# Side-chain swaps in a minibinder against an acyl dehydratase

A helical tyrosine, offering both an aromatic ring and a hydrogen-bonding partner, marks the binding site on this acyl dehydratase from Alphaproteobacteria. An 82-residue minibinder lays two helices across the site and pairs a strand with one of the target's own. All structures and binding effects described here are predicted by computation, and none has been measured.

Target sequence: MSDPIWTYDRFEPGQSFGEVTIPLDTERTDGWAAIYGPPTGPDAPDGMIVAGMMEAYIRAIQPRPKGNVHASQTLAFTGATVPLGAKVTYHVSVRDKALKKGRNWVTFSLRAEAAGQELMTGEILSIWAA

Starting binder sequence: MTKEEIYEIAKKELEKYGVKVSKKTLVAIVNTLSRMLKGKEDVTESMVKDLLGFLVIYGIEKLKDKDKRGKPRKYYFKFPIN

Structure prediction before any mutation:
């Protein structure tokens, strides 16, 4: 049987969805290169870190209602780098939620780290469908 | 969700935002989206759009530049709501 759907009412500010680790493996590097061209050095492009973040975000919060809307996203990179082939660990949580003019807004907080170094923080603002 | 369904969603979404890519690049995008969603039982159109919107529509212009690596950087993306 499937797990209960994550509805707006179930989210609580500060709630953690734990950690998701995404390897920057050859499959992911090849997928990136097929879209954007090969990386120009041994370190992962910022975009691969963000692609991993989106993968982690989708994985961490399941099952989802149909019809969620991705309204905005912030990203803040620290300047630390990670080599291709490394693993990046993402931390996914709820920062806040609000009912505004009949829409269920949820702000998710994400943090990316590797080998004890913070790489990036971000927020996803979503209109949650249920 | 099949790759064919993902392809049609991606094509429509890219057209909606006026993003032009070659057929080769669109296939590459679809393969990447399919991999990111592999093993999910309840794949929804909105999950495809979330991944596509950031991966392609807004990420291409903002996150490709290697000259910015090693320095703190901040980005804000506002997505069309509809």
């Amino acid at each position: 049987m499937s797990d209960p759907i994550w509805t707006y009412d179930r989210f609580e500010p500060g709630q953690s969805f734990g950690e998701v680790t995404i390897p920057l493996d050859t499959e992911r590097t090849d997928g990136w290169a097929a879209i954007y061209g090969p990386p120009t050095g041994p370190d992962a492009p910022d975009g691969m870190i963000v692609a991993g973040m989106m993968e982690a975000y989708i994985r961490a919060i399941q099952p989802r209602p149909k019809g969620n809307v991705h309204a905005s996203q912030t990203l803040a990179f620290t300047g630390a780098t990670v080599p291709l082939g490394a693993k990046v660990t993402y931390h996914v949580s709820v920062r806040d939620k609000a009912l505004k003019k009949g829409r269920n807004w949820v702000t998710f907080s994400l943090r990316a780290e590797a080998a004890g170094q913070e790489l990036m923080t971000g927020e996803i603002l979503s209109i949650w469908a249920a | 969700m099949t790759k064919e369904e993902i392809y049609e969603i991606a094509k429509k979404e890219l057209e909606k935002y006026g993003v032009k890519v070659s057929k080769k690049t669109l296939v590459a995008i679809v393969n990447t989206l399919s991999r990111m969603l592999k093993g999910k039982e309840d794949v929804t159109e909105s999950m495809v759009k979330d991944l596509l919107g950031f991966l392609v529509i807004y990420g291409i212009e903002k996150l490709k530049d290697k000259d910015k690596r090693g320095k703190p950087r901040k980005y804000y993306f506002k997505f069309p709501i509809n």

Each variant makes one swap in the parent sequence, meaning the best design up to that point.

## 1. M47N

Would you expect M47N to loosen this binder's hold on the target? No, the predicted hold is about the same. M47, in the binder's third helix, rests against target I58 and R64, while asparagine reaches only I58. The R64 contact seems dispensable, and the parent sequence stays as it is.

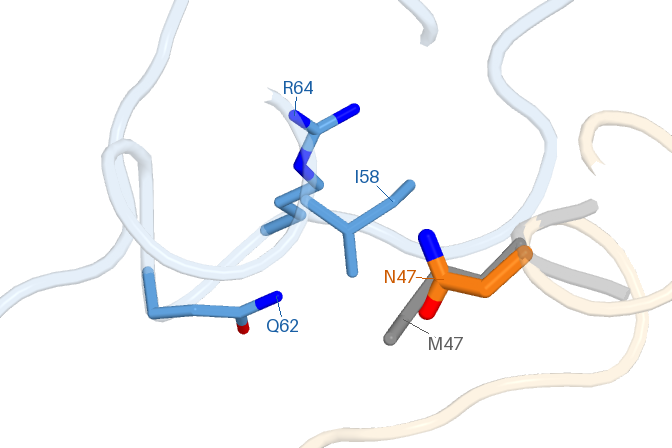
M47N beside target I58, Q62 and R64, with the old side chain gray, the new one orange and target residues blue. Here and below, any dashes link polar atoms that lie close in one sampled model; the text goes by what most predictions agree on, which may be fewer bonds.

## 2. I81V

Is predicted binding worse or better with I81V? Neither. Near the binder's C terminus, valine meets target V69, A71 and I127 just as isoleucine does, which may explain the tie. Binder R69 loses a hydrogen bond to the target's D43 backbone at no evident cost.

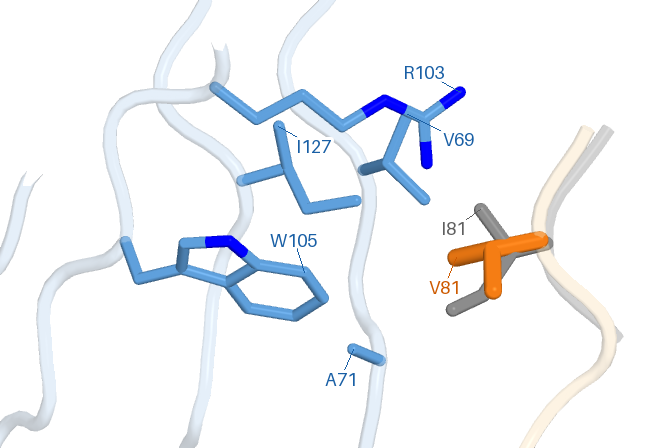
I81V with target V69, A71, W105 and I127.

## 3. S46V

How should the S46V variant rank against the parent sequence? Below it, in the predictions. Binder S46 lies against target loop residues G67 and N68, and valine keeps only G67. A small polar side chain probably fits this loop better than a branched, greasy one.

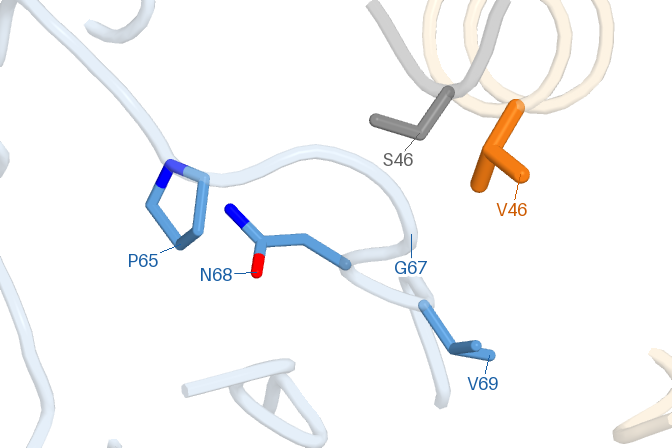
S46V beside target P65, G67, N68 and V69.

## 4. M36H

After M36H, does the binder bind more or less avidly? Less avidly, the model suggests. M36, in the binder's second helix, nestles against target A51 and E55, which histidine only grazes. The salt bridge from binder R35 to target E55 also disappears. A rigid ring may be unable to follow methionine's flexible path.

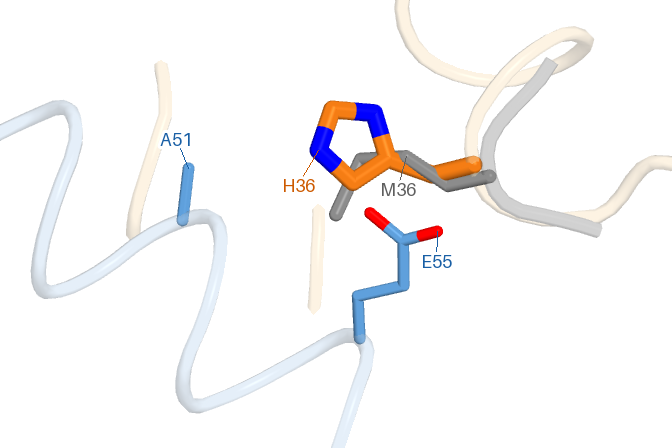
M36H with target A51 and E55.

## 5. A28V

Would you expect A28V to weaken the hold? Yes, the computed hold loosens. Either side chain touches target A34, and binder R35 even gains a salt bridge to target E27. The contacts do not explain the drop, though valine generally suits a helix less well than alanine.

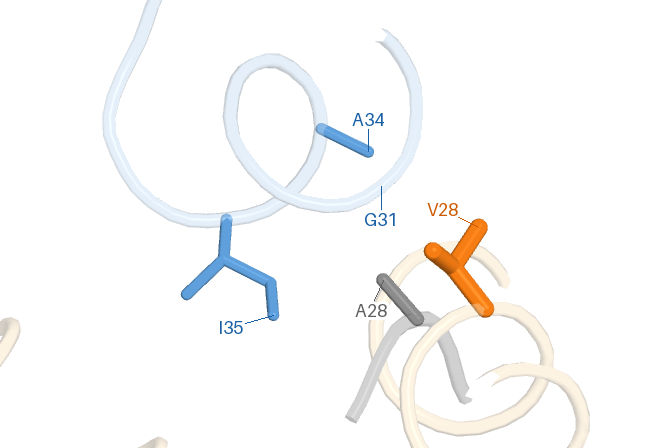
A28V near target G31, A34 and I35.

## 6. M36K

Is binding worse or better with M36K? Far worse, by prediction. The variant cannot be placed reliably on the target, so its contacts are unknown. Methionine lies against target A51 and E55, and burying a charge there is plausibly costly even with a glutamate nearby.

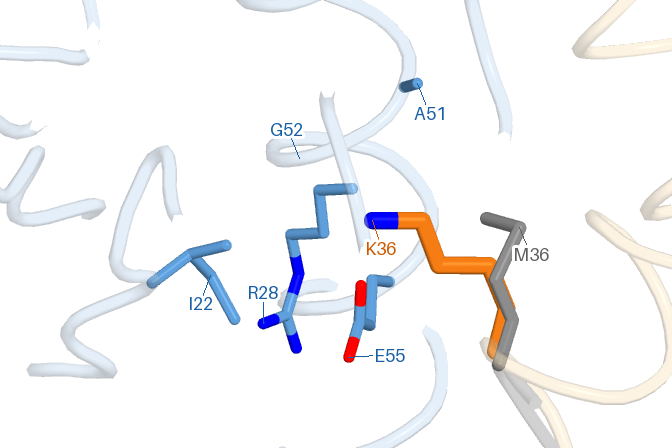
M36K, laid onto the parent sequence's pose, with target R28, A51 and E55.

## 7. A28L

Where should A28L rank relative to the parent sequence? Below it in modelled binding. Leucine keeps alanine's contact with target A34, and the backbone of binder V56 gains a hydrogen bond to target Y36. Leucine forms helices readily, so size is a likelier problem at this position than helix preference.

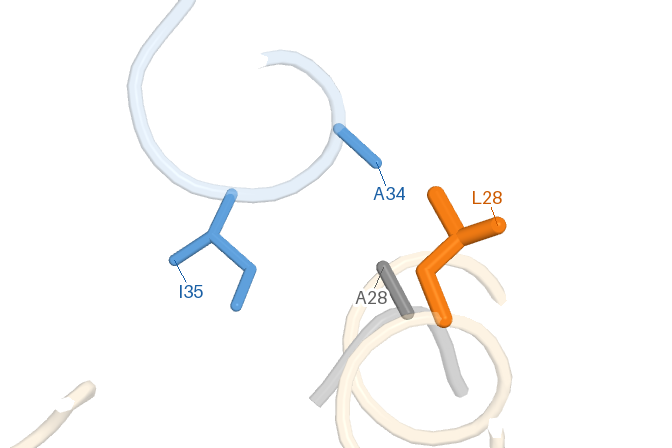
A28L with target A34 and I35.

## 8. A28I

Does A28I make the binder more or less avid? Less, according to the prediction. Target A34 remains in contact and binder R35 gains a salt bridge to target E27, but binder S46 and Y76 part from target G67 and T74. Valine, leucine and isoleucine all trail alanine, suggesting little room between the helices.

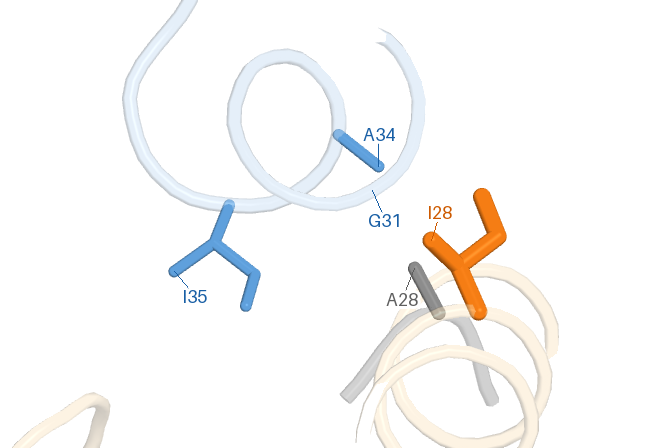
A28I near target G31, A34 and I35.

## 9. K40I

Would you expect K40I to loosen the binder's grip? No, the predicted grip is much tighter. K40, in a binder loop, puts a positive charge against target R59. Isoleucine only brushes target I58, R59 and Q62, but R59 now hydrogen-bonds to the binder backbone at R35, M36 and K38. Removing the repulsion probably lets the arginine settle there. K40I joins the parent sequence.

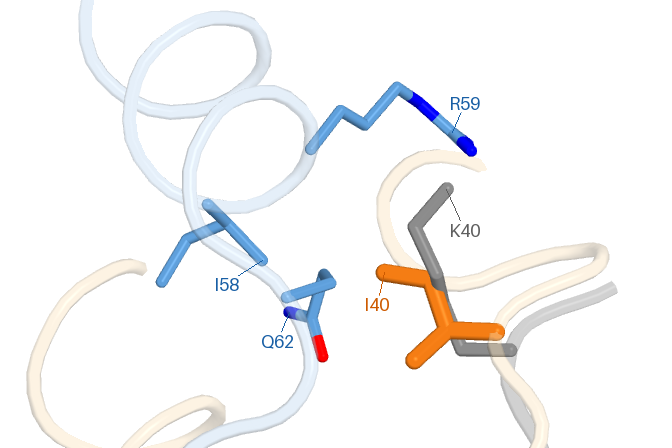
K40I with target I58, R59 and Q62.

## 10. Y75N

Is binding worse or better with Y75N? Neither, as computed. Asparagine gives up the tyrosine's packing against target L75 and F77 but preserves the backbone hydrogen bond to L75. Although other contacts along the binder strand also slip, the ring appears unnecessary. The swap is not kept.

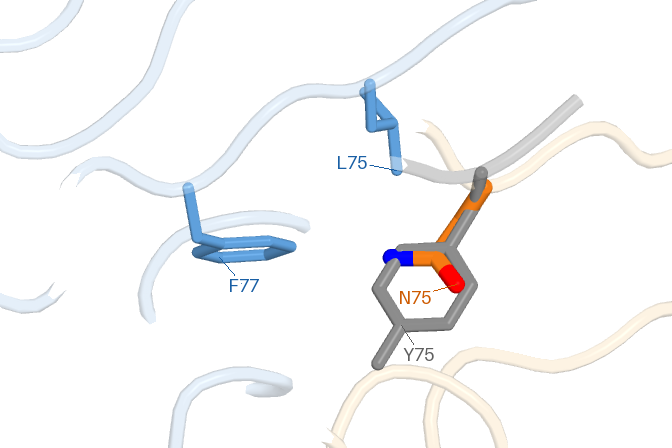
Y75N beside target L75 and F77.

## 11. T44E

How should T44E rank against the parent sequence? About level in predicted binding. Glutamate retains threonine's contact with target K66 and adds a hydrogen bond to the target's G67 backbone. That bond may only repay the cost of shedding water and fixing a flexible side chain, and T44 stays.

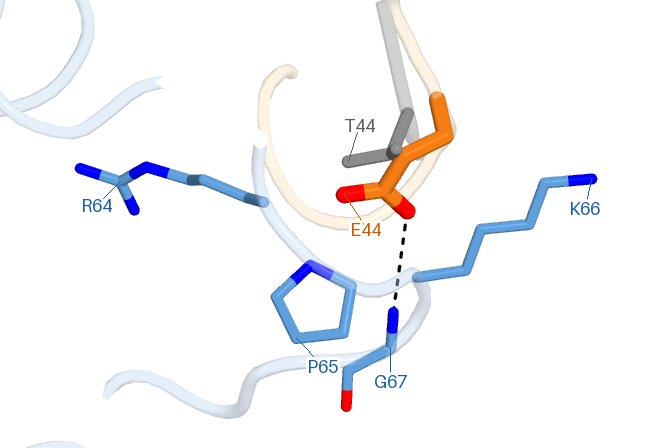
T44E with target R64, P65, K66 and G67.

## 12. F54N

After F54N, does the binder bind more or less avidly? More avidly, the model indicates. From the binder's third helix, asparagine still touches target V50 and M54, and it adds a hydrogen bond to target Q73. Binder D50, L51 and L55 gain contacts with target M54, E55 and I35, respectively, so the smaller residue may let the helix seat more closely. F54N is carried forward.

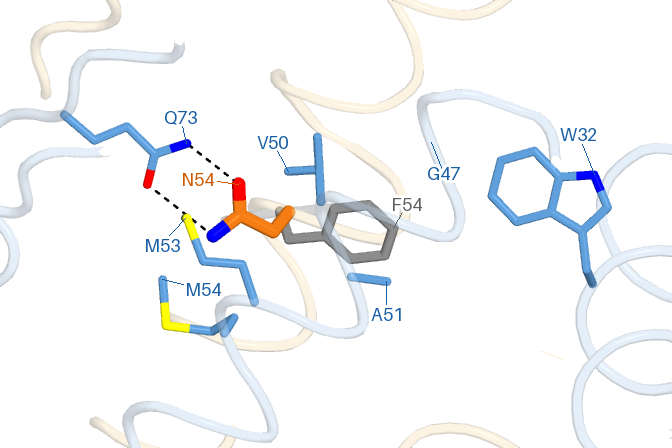
F54N among target V50, M54 and Q73.

## 13. M47Y

Would you expect M47Y to loosen the hold? Yes, it is predicted to. Tyrosine keeps methionine's contacts with target I58 and R64 and hydrogen-bonds to target Q62. However, binder D50 and L51 lose target M54 and E55, and the binder's R35 backbone releases target R59. Since asparagine is tolerated here, the ring's bulk is the likely trouble.

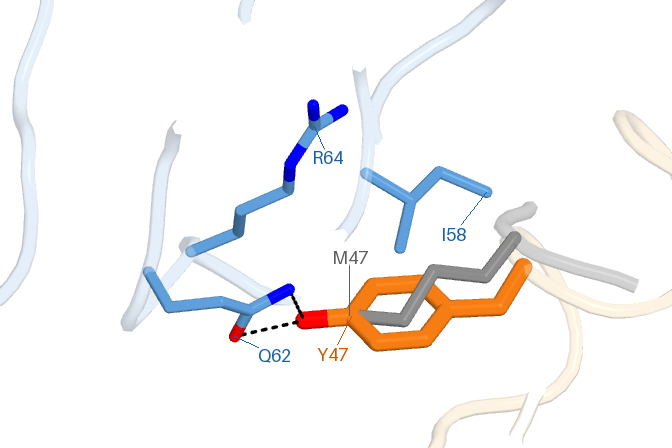
M47Y with target I58, Q62 and R64.

## 14. L51F

Is modelled binding worse or better with L51F? Worse. Phenylalanine meets target M54, E55 and I58 as leucine does, but binder D50 and L55 lose touch with target M54 and I35. The larger side chain may prop its neighbours away from the surface.

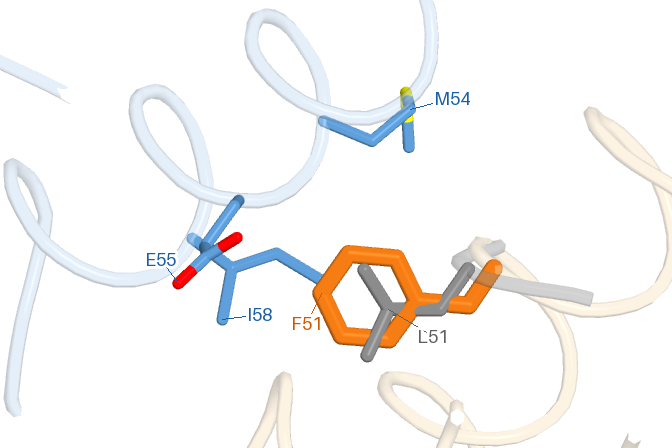
L51F against target M54, E55 and I58.

## 15. M36Y

Where does M36Y rank beside the parent sequence? Lower, by computation. Tyrosine preserves the packing against target A51 and E55 and the backbone bond to target R59, yet binder R35, D50 and L51 each lose an interaction. With histidine and lysine also faring poorly, this position seems to need a flexible, uncharged side chain.

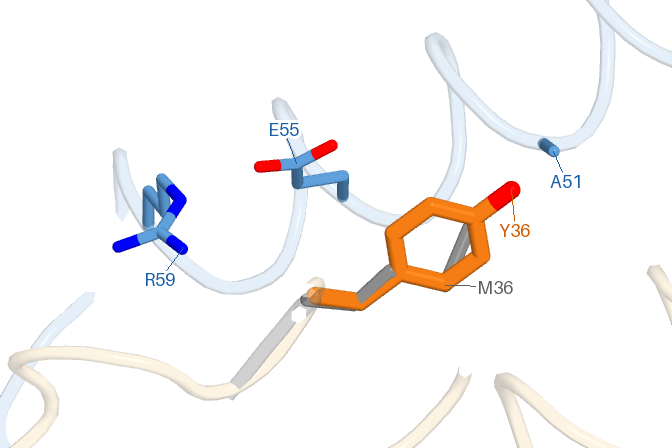
M36Y with target A51, E55 and R59.

## 16. R35N

After R35N, is the binder more or less avid? Apparently neither, as predicted binding hardly moves. Asparagine keeps the contact with target E27 and removes a like charge beside target R28, but the backbone bond to target R59 goes. Binder K38 gains a salt bridge to E27. Gains and losses may cancel, and R35 stays.

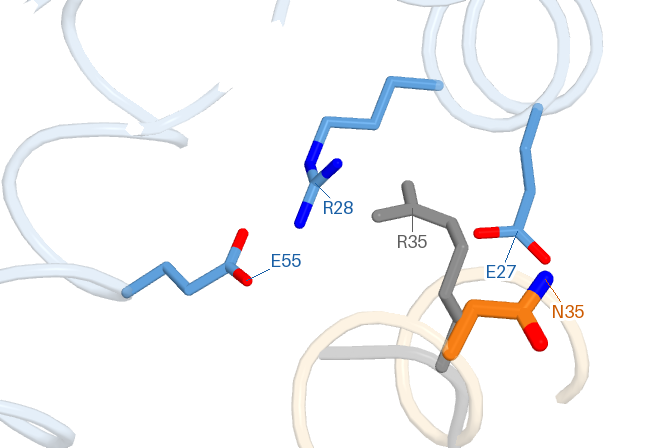
R35N near target E27, R28 and E55.

## 17. K62L

Would you expect K62L to slacken the hold? No, the computed hold tightens. Binder K62 has no lasting target contact, whereas leucine reaches target V50 and F77. Nearby, binder L63 gains contacts with target W32 and Y36, and the binder's V56 backbone bonds to that tyrosine. Covering more nonpolar surface is the probable benefit, and K62L enters the parent sequence.

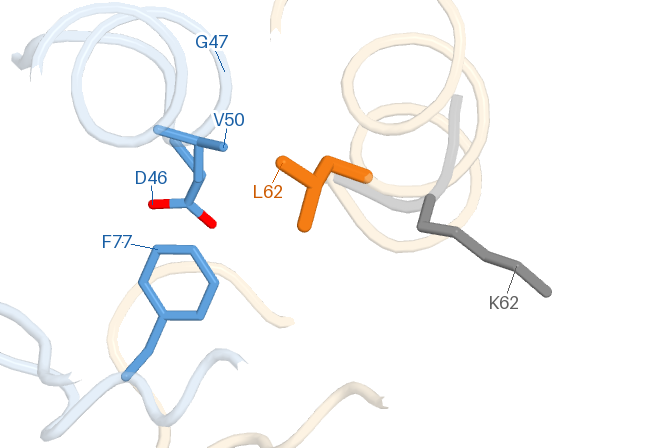
K62L with target D46, G47, V50 and F77.

## 18. R73V

Is binding worse or better with R73V? Worse, the prediction says. Valine maintains the binder strand's backbone pairing and packing with target F77, but it cannot replace arginine's salt bridge to target D46. That loss likely matters, although the hydrogen bond from binder Y58 to target H70 also goes.

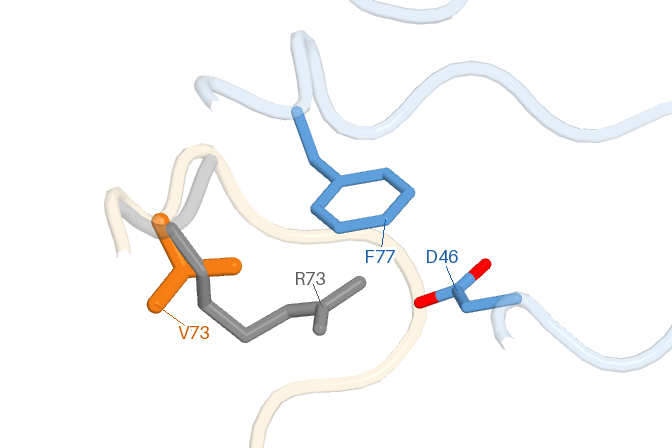
R73V beside target D46 and F77.

## 19. F79W

How should F79W rank against the parent sequence? Roughly level in expected binding. Both rings lie against target H70, and the backbone bond to target A71 persists. The larger ring finds no new partner, and F79 is retained.

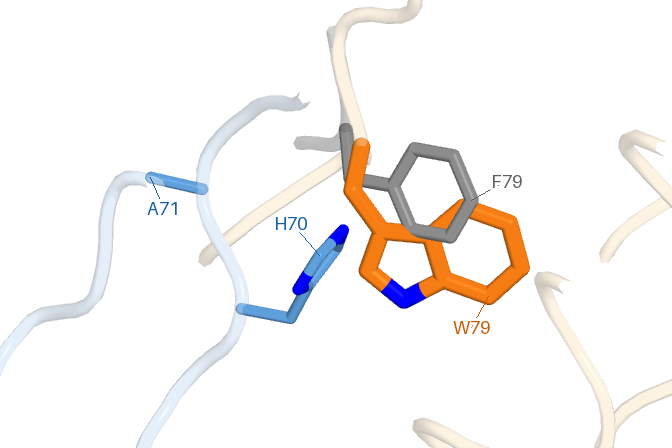
F79W with target H70 and A71.

## What the target wants

The best design is K40I/F54N/K62L, which has a confidently modelled interface and is predicted to bind far better than the start.

Final binder sequence: MTKEEIYEIAKKELEKYGVKVSKKTLVAIVNTLSRMLKGIEDVTESMVKDLLGNLVIYGIELLKDKDKRGKPRKYYFKFPIN

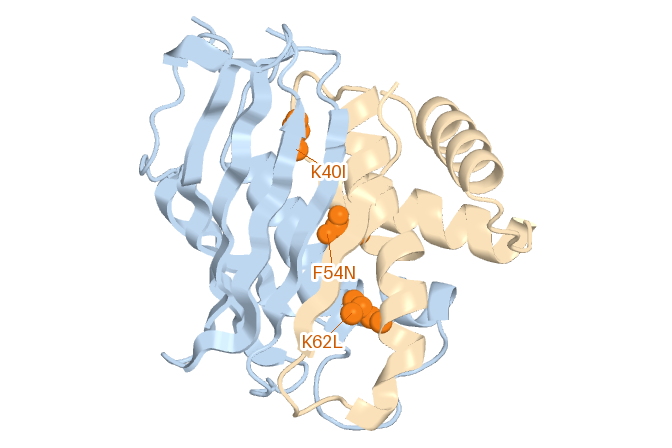
The final complex, with the target pale blue, the binder pale orange and side chains that differ from the start as orange spheres.

The predictions favor a binder whose helices sit close against target I35, Y36, V50, M54 and I58, while its strand pairs with the target backbone from A71 to F77. On the binder, they favor a small alanine at 28, flexible methionine at 36, serine at 46 and leucine at 51. They also reward uncharged isoleucine at 40 beside target R59, compact asparagine at 54 bonding to target Q73, leucine at 62 covering target V50 and F77, and arginine at 73 opposite target D46.

Binder positions 35, 44, 75, 79 and 81 each tolerate the one swap tried. The predictions argue against lysine at 36 or 40, extra bulk at 28 or 46, and aromatic rings at 36, 47 or 51, where local contacts can survive while those of neighbouring residues are lost.